# Mutating a minibinder against a DUF3168 domain-containing protein

The target was a DUF3168 domain-containing protein.

Target sequence: MIEEVILNYLRENAFSCYMSMPEKPSGNFCILEKTGDSPDEGIYTAMLAVQSYGSSDFSAAQLSHFVVQAMLDADTLPEIVSCDLVTEYNFPDTTRKRPRYQAVFSITHY

Starting binder sequence: NDEEEKEEIREELKFLRDQAQIIFQMAIYGLNQLKRYLEKINASGEVDLAGAIEFVEEVIEELKQEMDEVLEEFDELIDAV

A model of the two together, with the target as the first chain:
Amino acid sequence: MIEEVILNYLRENAFSCYMSMPEKPSGNFCILEKTGDSPDEGIYTAMLAVQSYGSSDFSAAQLSHFVVQAMLDADTLPEIVSCDLVTEYNFPDTTRKRPRYQAVFSITHY
Amino acid sequence: NDEEEKEEIREELKFLRDQAQIIFQMAIYGLNQLKRYLEKINASGEVDLAGAIEFVEEVIEELKQEMDEVLEEFDELIDAV
């Protein structure tokens, strides 16, 4: 639900964003994971991770910083009350040997 | 050696592909911000900005298409090394 709203938002802004690792990824891309969603009096708080992949640590960091910029503007969407950055860090994918950054957001939504 | 030089070229091409992709994404994001602003003003009913909004939408779609073409060209270059 909220993860689909965010997925569409990022895709509208030309991020190659997916809910799981694509079979043959090309270029930079993002993987979106929701880790929780908690109701409180008709409003929900979700924790959502965006994992940004690039061909180098530098490229992955660039993409992640831009994802953060875009995500901090997501409160312009009618479904979203607020979207806050919790943390952002270098998080290489050691299994696939790919440079990757992770940005975690706290999203208050209807 | 020759194989080592080819790997350096591939790495540089991948870096340039990443930079090109980010540049397109930044441009498209900026145009989406402009579009949202125009939509806000248009919704007031005081001016008619439907034509301007449509033009911005067309530019966004052209940039998305150009981005895909440029990235495909980089992929072809990387494969040919």

All structures, and all gains, losses and ties in binding, were computed rather than measured.

## 1. Y29M

With Y29M, predicted binding suffered, and the starting design remained the parent sequence. Tyr29, on the binder's first helix, had rested against target Asn13, Phe66 and Ala70 and hydrogen-bonded to Asp73. Methionine kept Asn13 and Ala70 but exchanged the other partners for target Phe15 and Gln69. Binder Asp75 also lost its hydrogen bond to target Ser26. In this background, the new packing apparently did not repay the losses.

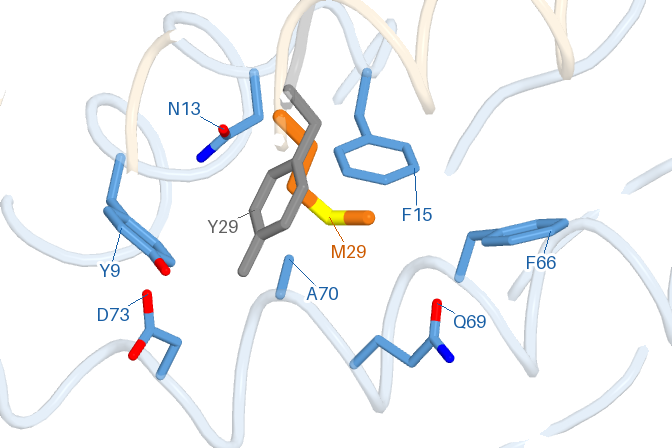
Y29M near target Asn13, Phe66, Ala70 and Asp73, with the old side chain gray, the new one orange and target residues blue. Throughout, dashed lines are the polar contacts of just the one model drawn; the discussion ignores those that don't recur across predictions.

## 2. Q25I

The Q25I candidate was predicted to bind about as tightly as the parent sequence, and was not adopted. Gln25, on the first helix, had hydrogen-bonded to the backbone of target Ala14 and lain against Ala14 and Phe66. Isoleucine lost the bond and settled against target Ala14 and Phe15, where nonpolar contact may have compensated.

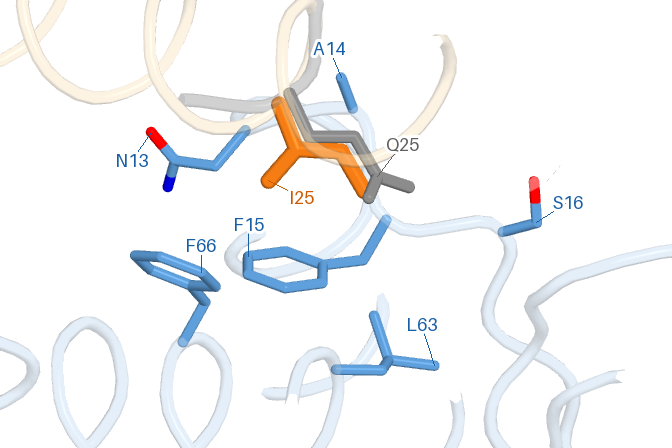
Q25I beside target Ala14, Phe15 and Phe66.

## 3. D18S

With D18S, the modelled association deteriorated sharply, and the mutation was discarded. Asp18, on the first helix, had contacted target Asn28 and hydrogen-bonded to Ser59 and to both the backbone and side chain of Ser55. Serine bonded only to Asn28. A carboxylate can accept hydrogen bonds from several donors at once, a role the shorter hydroxyl side chain probably could not fill.

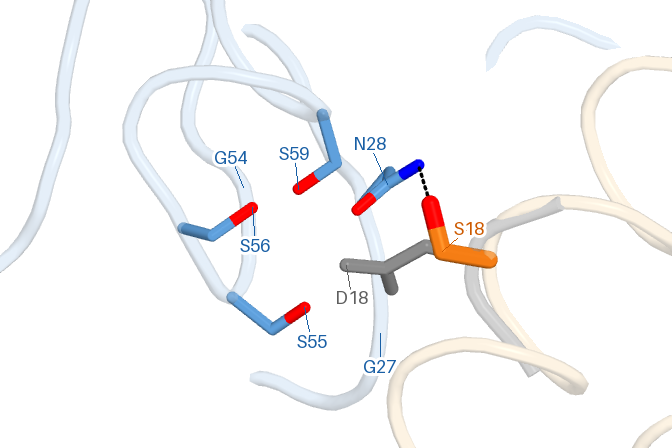
D18S among target Asn28, Ser55 and Ser59.

## 4. Q65A

As for Q65A, computed binding was essentially unaffected, and the parent sequence stood. Neither glutamine nor alanine at this second-helix position made lasting contact with the target, which plausibly explained the tolerance. Neighboring binder Lys64 gained a hydrogen bond to the backbone of target Glu12, without evident benefit.

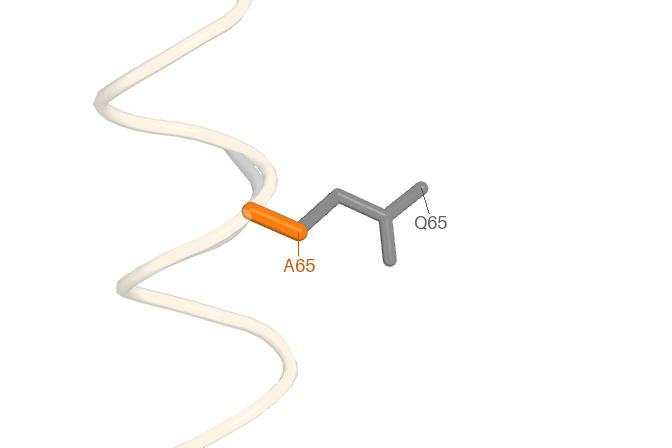
Q65A, with no target residue near enough to be drawn.

## 5. R17Y and D75Y

The candidate combining R17Y and D75Y was expected to bind less tightly than the parent sequence, and was dropped. On the first helix, Tyr17 lay against target Gly27 as arginine had. On the second, Tyr75 gave up the aspartate's hydrogen bond to target Ser26 and found no stable replacement. That loss was a plausible cause, although neither mutation was tested separately.

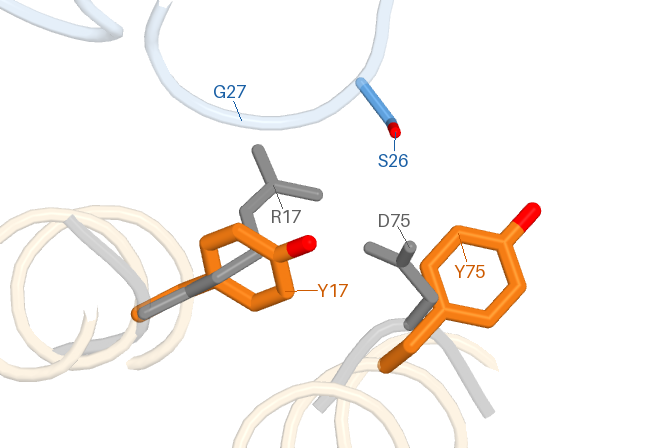
R17Y and D75Y with target Ser26 and Gly27.

## 6. K14N

With K14N, the predicted association weakened, so lysine stayed. Both residues at this first-helix position only grazed target Ser55, so their direct contacts did not explain the result. The effect may have been indirect, since binder Arg17 lost contact with target Gly27 and binder Asp75 lost its bond to target Ser26.

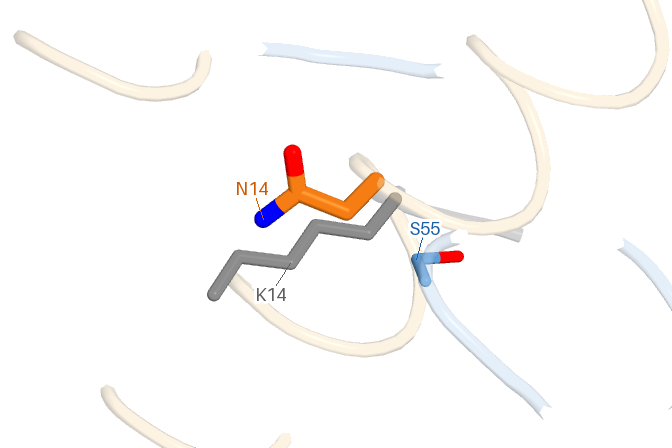
K14N near target Ser55.

## 7. K14S and Y29I

When K14S and Y29I were combined, computed binding suffered greatly, and neither was kept. Binder Ser14, like lysine, scarcely reached target Ser55. Binder Ile29 met target Asn13 and Phe15 but lost the tyrosine's contacts with Phe66, Ala70 and Asp73. A short, β-branched side chain may have been unable to span this site, though K14S could have shared responsibility.

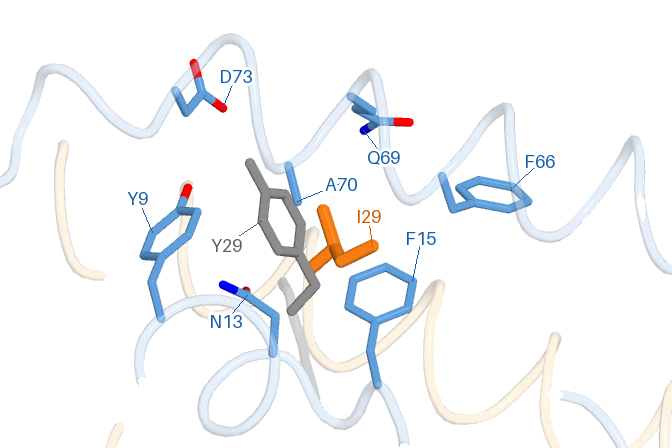
Y29I amid target Asn13, Phe15, Phe66, Ala70 and Asp73.

## 8. Q25E and Q33F

Taken together, Q25E and Q33F gave a candidate predicted to bind far less tightly than the parent sequence, which was retained. Binder Glu25 lay against target Ala14, Phe15 and Phe66 but lost the bond to the Ala14 backbone; unlike an amide, a charged carboxylate cannot donate a hydrogen bond. Farther along the first helix, Phe33 merely brushed target Asp73, to which Gln33 had hydrogen-bonded. Either loss could have contributed.

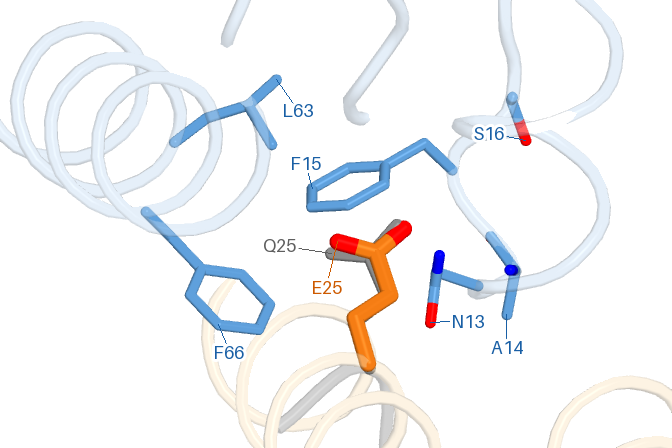
Q25E next to target Ala14, Phe15 and Phe66.

## 9. Y29K and Q33W

With Y29K and Q33W, the modelled association deteriorated, and both were set aside. Binder Lys29 formed a salt bridge with target Asp73 and kept Ala70, but surrendered Asn13 and Phe66. Binder Trp33 lost the glutamine's bond to Asp73 and hardly met that residue. Another salt bridge appeared between binder Arg36 and target Glu12. Charge pairs carry a desolvation cost, and these apparently did not offset the lost packing and hydrogen bonding.

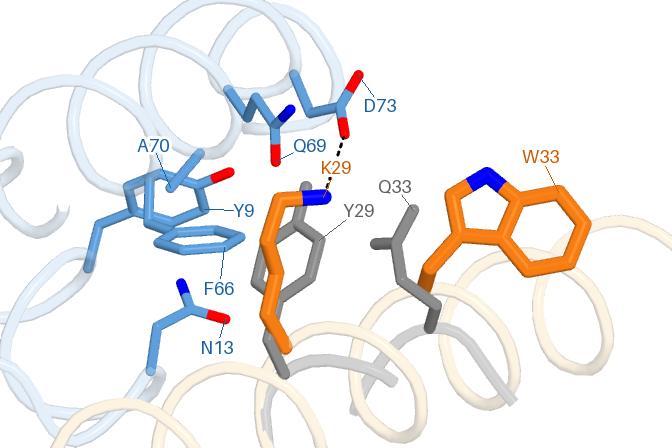
Y29K and Q33W with target Asn13, Phe66, Ala70 and Asp73.

## 10. Q25A

In the case of Q25A, predicted binding suffered, and glutamine was retained. Alanine still touched target Phe66 but neither bonded to nor rested against target Ala14. Because isoleucine had been tolerated in the same parent sequence, the comparison suggested that sufficient bulk could stand in for the hydrogen bond here, whereas a methyl group could not.

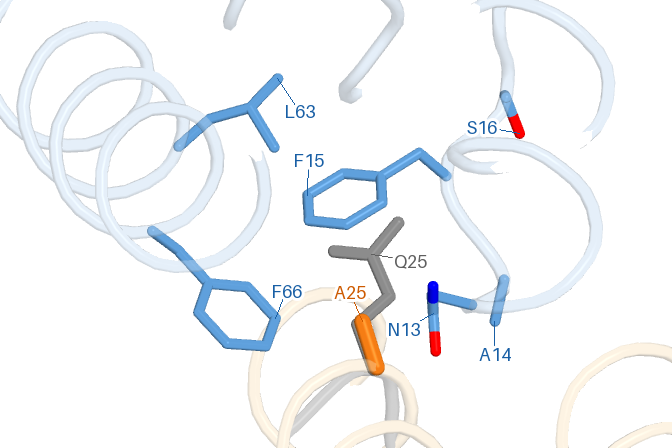
Q25A facing target Ala14, Phe15 and Phe66.

## 11. Q21T

Taken alone, Q21T was expected to loosen binding relative to the parent sequence, and was not carried forward. Gln21, on the first helix, had leaned on target Asn28 and hydrogen-bonded to its backbone. Threonine made only glancing contact, probably because it was too short to deliver a polar group to this target loop.

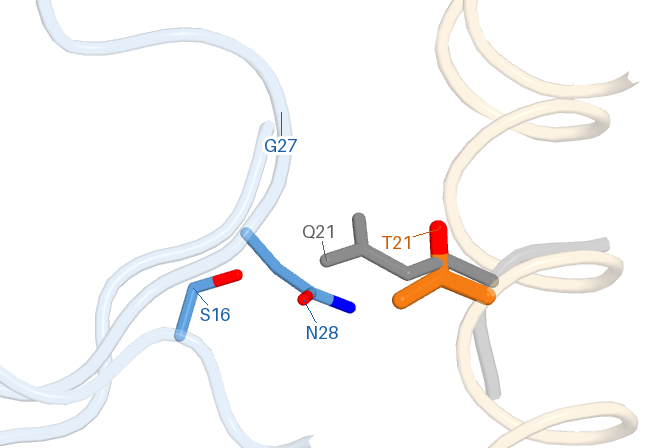
Q21T near target Ser16, Gly27 and Asn28.

## 12. I28V

With I28V, the computed association improved, and this candidate became the parent sequence. Valine, smaller by a methylene group, preserved this first-helix position's contacts with target Asn13 and Ala14. The gains lay elsewhere: binder Gln21 reached target Gly27, binder Arg36 met target Thr76, and binder Lys64 hydrogen-bonded to the backbone of target Glu12. The smaller side chain may have let the helices seat more closely. The Lys64 bond alone was an unlikely explanation, having also appeared with the neutral Q65A.

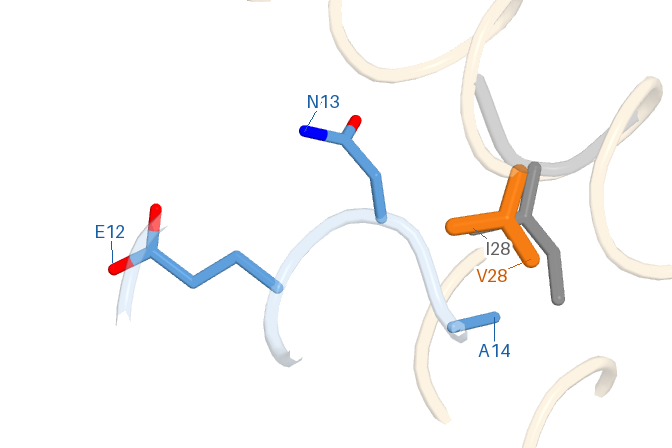
I28V against target Glu12, Asn13 and Ala14.

## 13. Q25I

When Q25I was made in the Val28 background, predicted binding suffered, and the mutation was rejected. Here binder Gln25 had hydrogen-bonded to target Asn28 as well as the Ala14 backbone. Isoleucine kept contact with target Ala14 and Phe15 but lost these bonds and Phe66, while binder Gln21 also lost a bond to Asn28. The once-neutral mutation probably cost more because glutamine was doing more in this parent sequence.

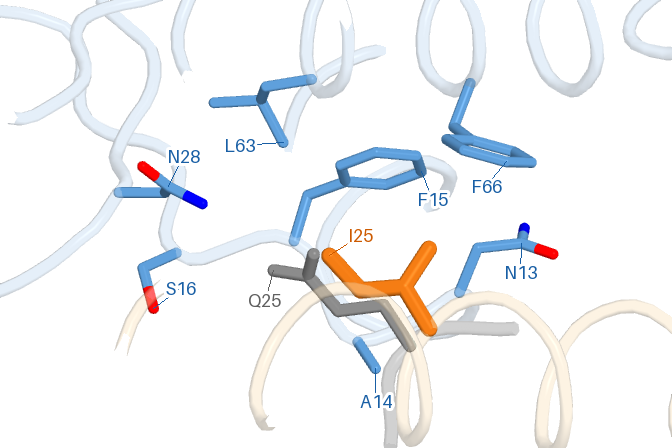
Q25I among target Ala14, Phe15, Asn28 and Phe66.

## 14. E46Q

The E46Q candidate was predicted to bind about as tightly as the parent sequence, which went unchanged. Position 46 lay in a binder loop and had no persistent target contact with either residue, so removing its charge presumably mattered little to the interface.

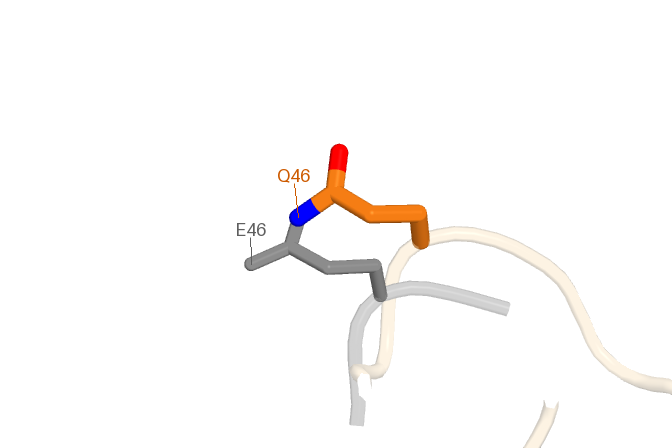
E46Q, with no target residue close enough to appear.

## 15. R17Q and Y29M

With R17Q and Y29M, the modelled association improved, and both joined Val28 in the parent sequence. Binder Gln17 only skimmed target Ser26 and Gly27, whereas arginine had rested on Gly27. Binder Met29 again traded target Phe66 and Asp73 for Phe15 and Gln69, keeping Asn13 and Ala70. Binder Gln25 left target Phe66, but binder Ile22 gained contact with both Phe66 and Gln62.

This repacking may have made the flexible, nonpolar methionine a better fit than it had been in the starting design. Whether the reversal depended on Gln17, Val28 or both remained unresolved.

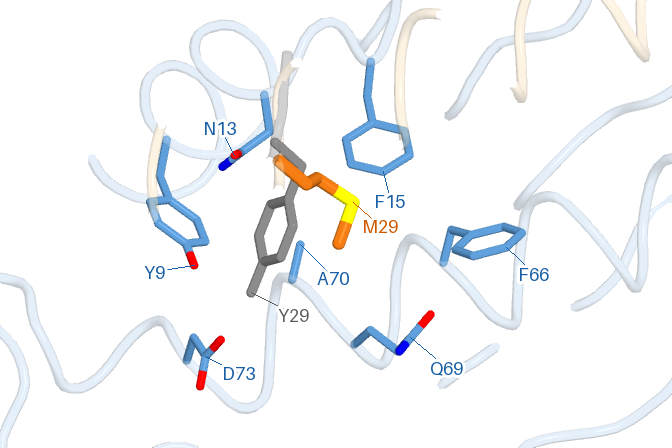
Y29M surrounded by target Asn13, Phe15, Gln69 and Ala70.

## 16. K14A

As for K14A, computed binding was largely unaffected, and the parent sequence kept lysine. Both side chains lay at the fringe of target Ser55, and binder Asp18 gained a hydrogen bond to the backbone of target Asn28. The lysine's charge thus seemed dispensable in this background, although asparagine had fared worse in the starting design.

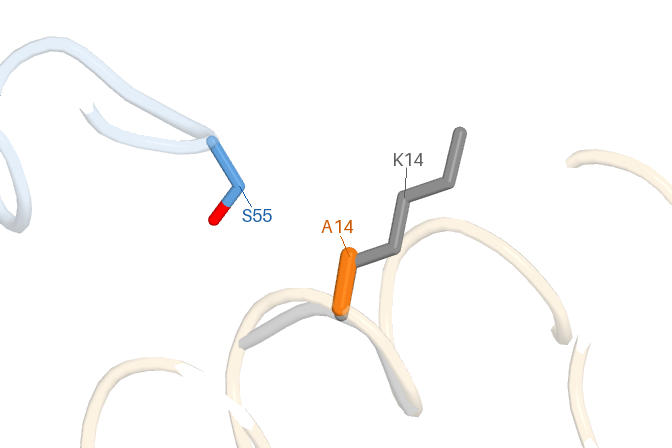
K14A beside target Ser55.

## What the predictions favored

The best design carried R17Q, I28V and Y29M. Its predicted binding was far better than that of the starting design, and its interface was modelled with confidence.

Final binder sequence: NDEEEKEEIREELKFLQDQAQIIFQMAVMGLNQLKRYLEKINASGEVDLAGAIEFVEEVIEELKQEMDEVLEEFDELIDAV

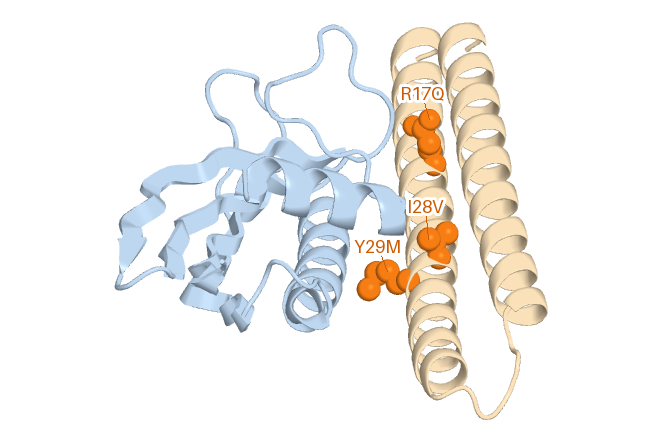
The final complex, with the target pale blue, the binder pale orange and the side chains changed by R17Q, I28V and Y29M as orange spheres.

The binder's first helix carried most of the interface. Along it, the predictions favored polar side chains able to reach the target's backbone: a carboxylate at 18 for target Ser55 and nearby Ser59, and long amides at 21 and 25 for target Asn28 and Ala14. They also favored a compact valine at 28 against target Asn13 and Ala14, and a long, largely nonpolar residue at 29 spanning Asn13 and Ala70, either tyrosine or methionine according to background.

Binder Phe15, Ile22 and Met26, never varied, covered target Phe58, Leu63 and Phe66. Binder Gln19, Asn32, Gln33 and Arg36 added polar contacts, supported by Lys64, Met67 and Asp75 on the second helix.

The predictions disfavored short replacements at binder positions 18, 21 and 25, and asparagine at 14. Combinations containing glutamate at 25, isoleucine or lysine at 29, or aromatic residues at 17, 33 or 75 also fared poorly, while mutations away from the interface offered no gain. At positions 25 and 29, an outcome in one background did not reliably transfer to another.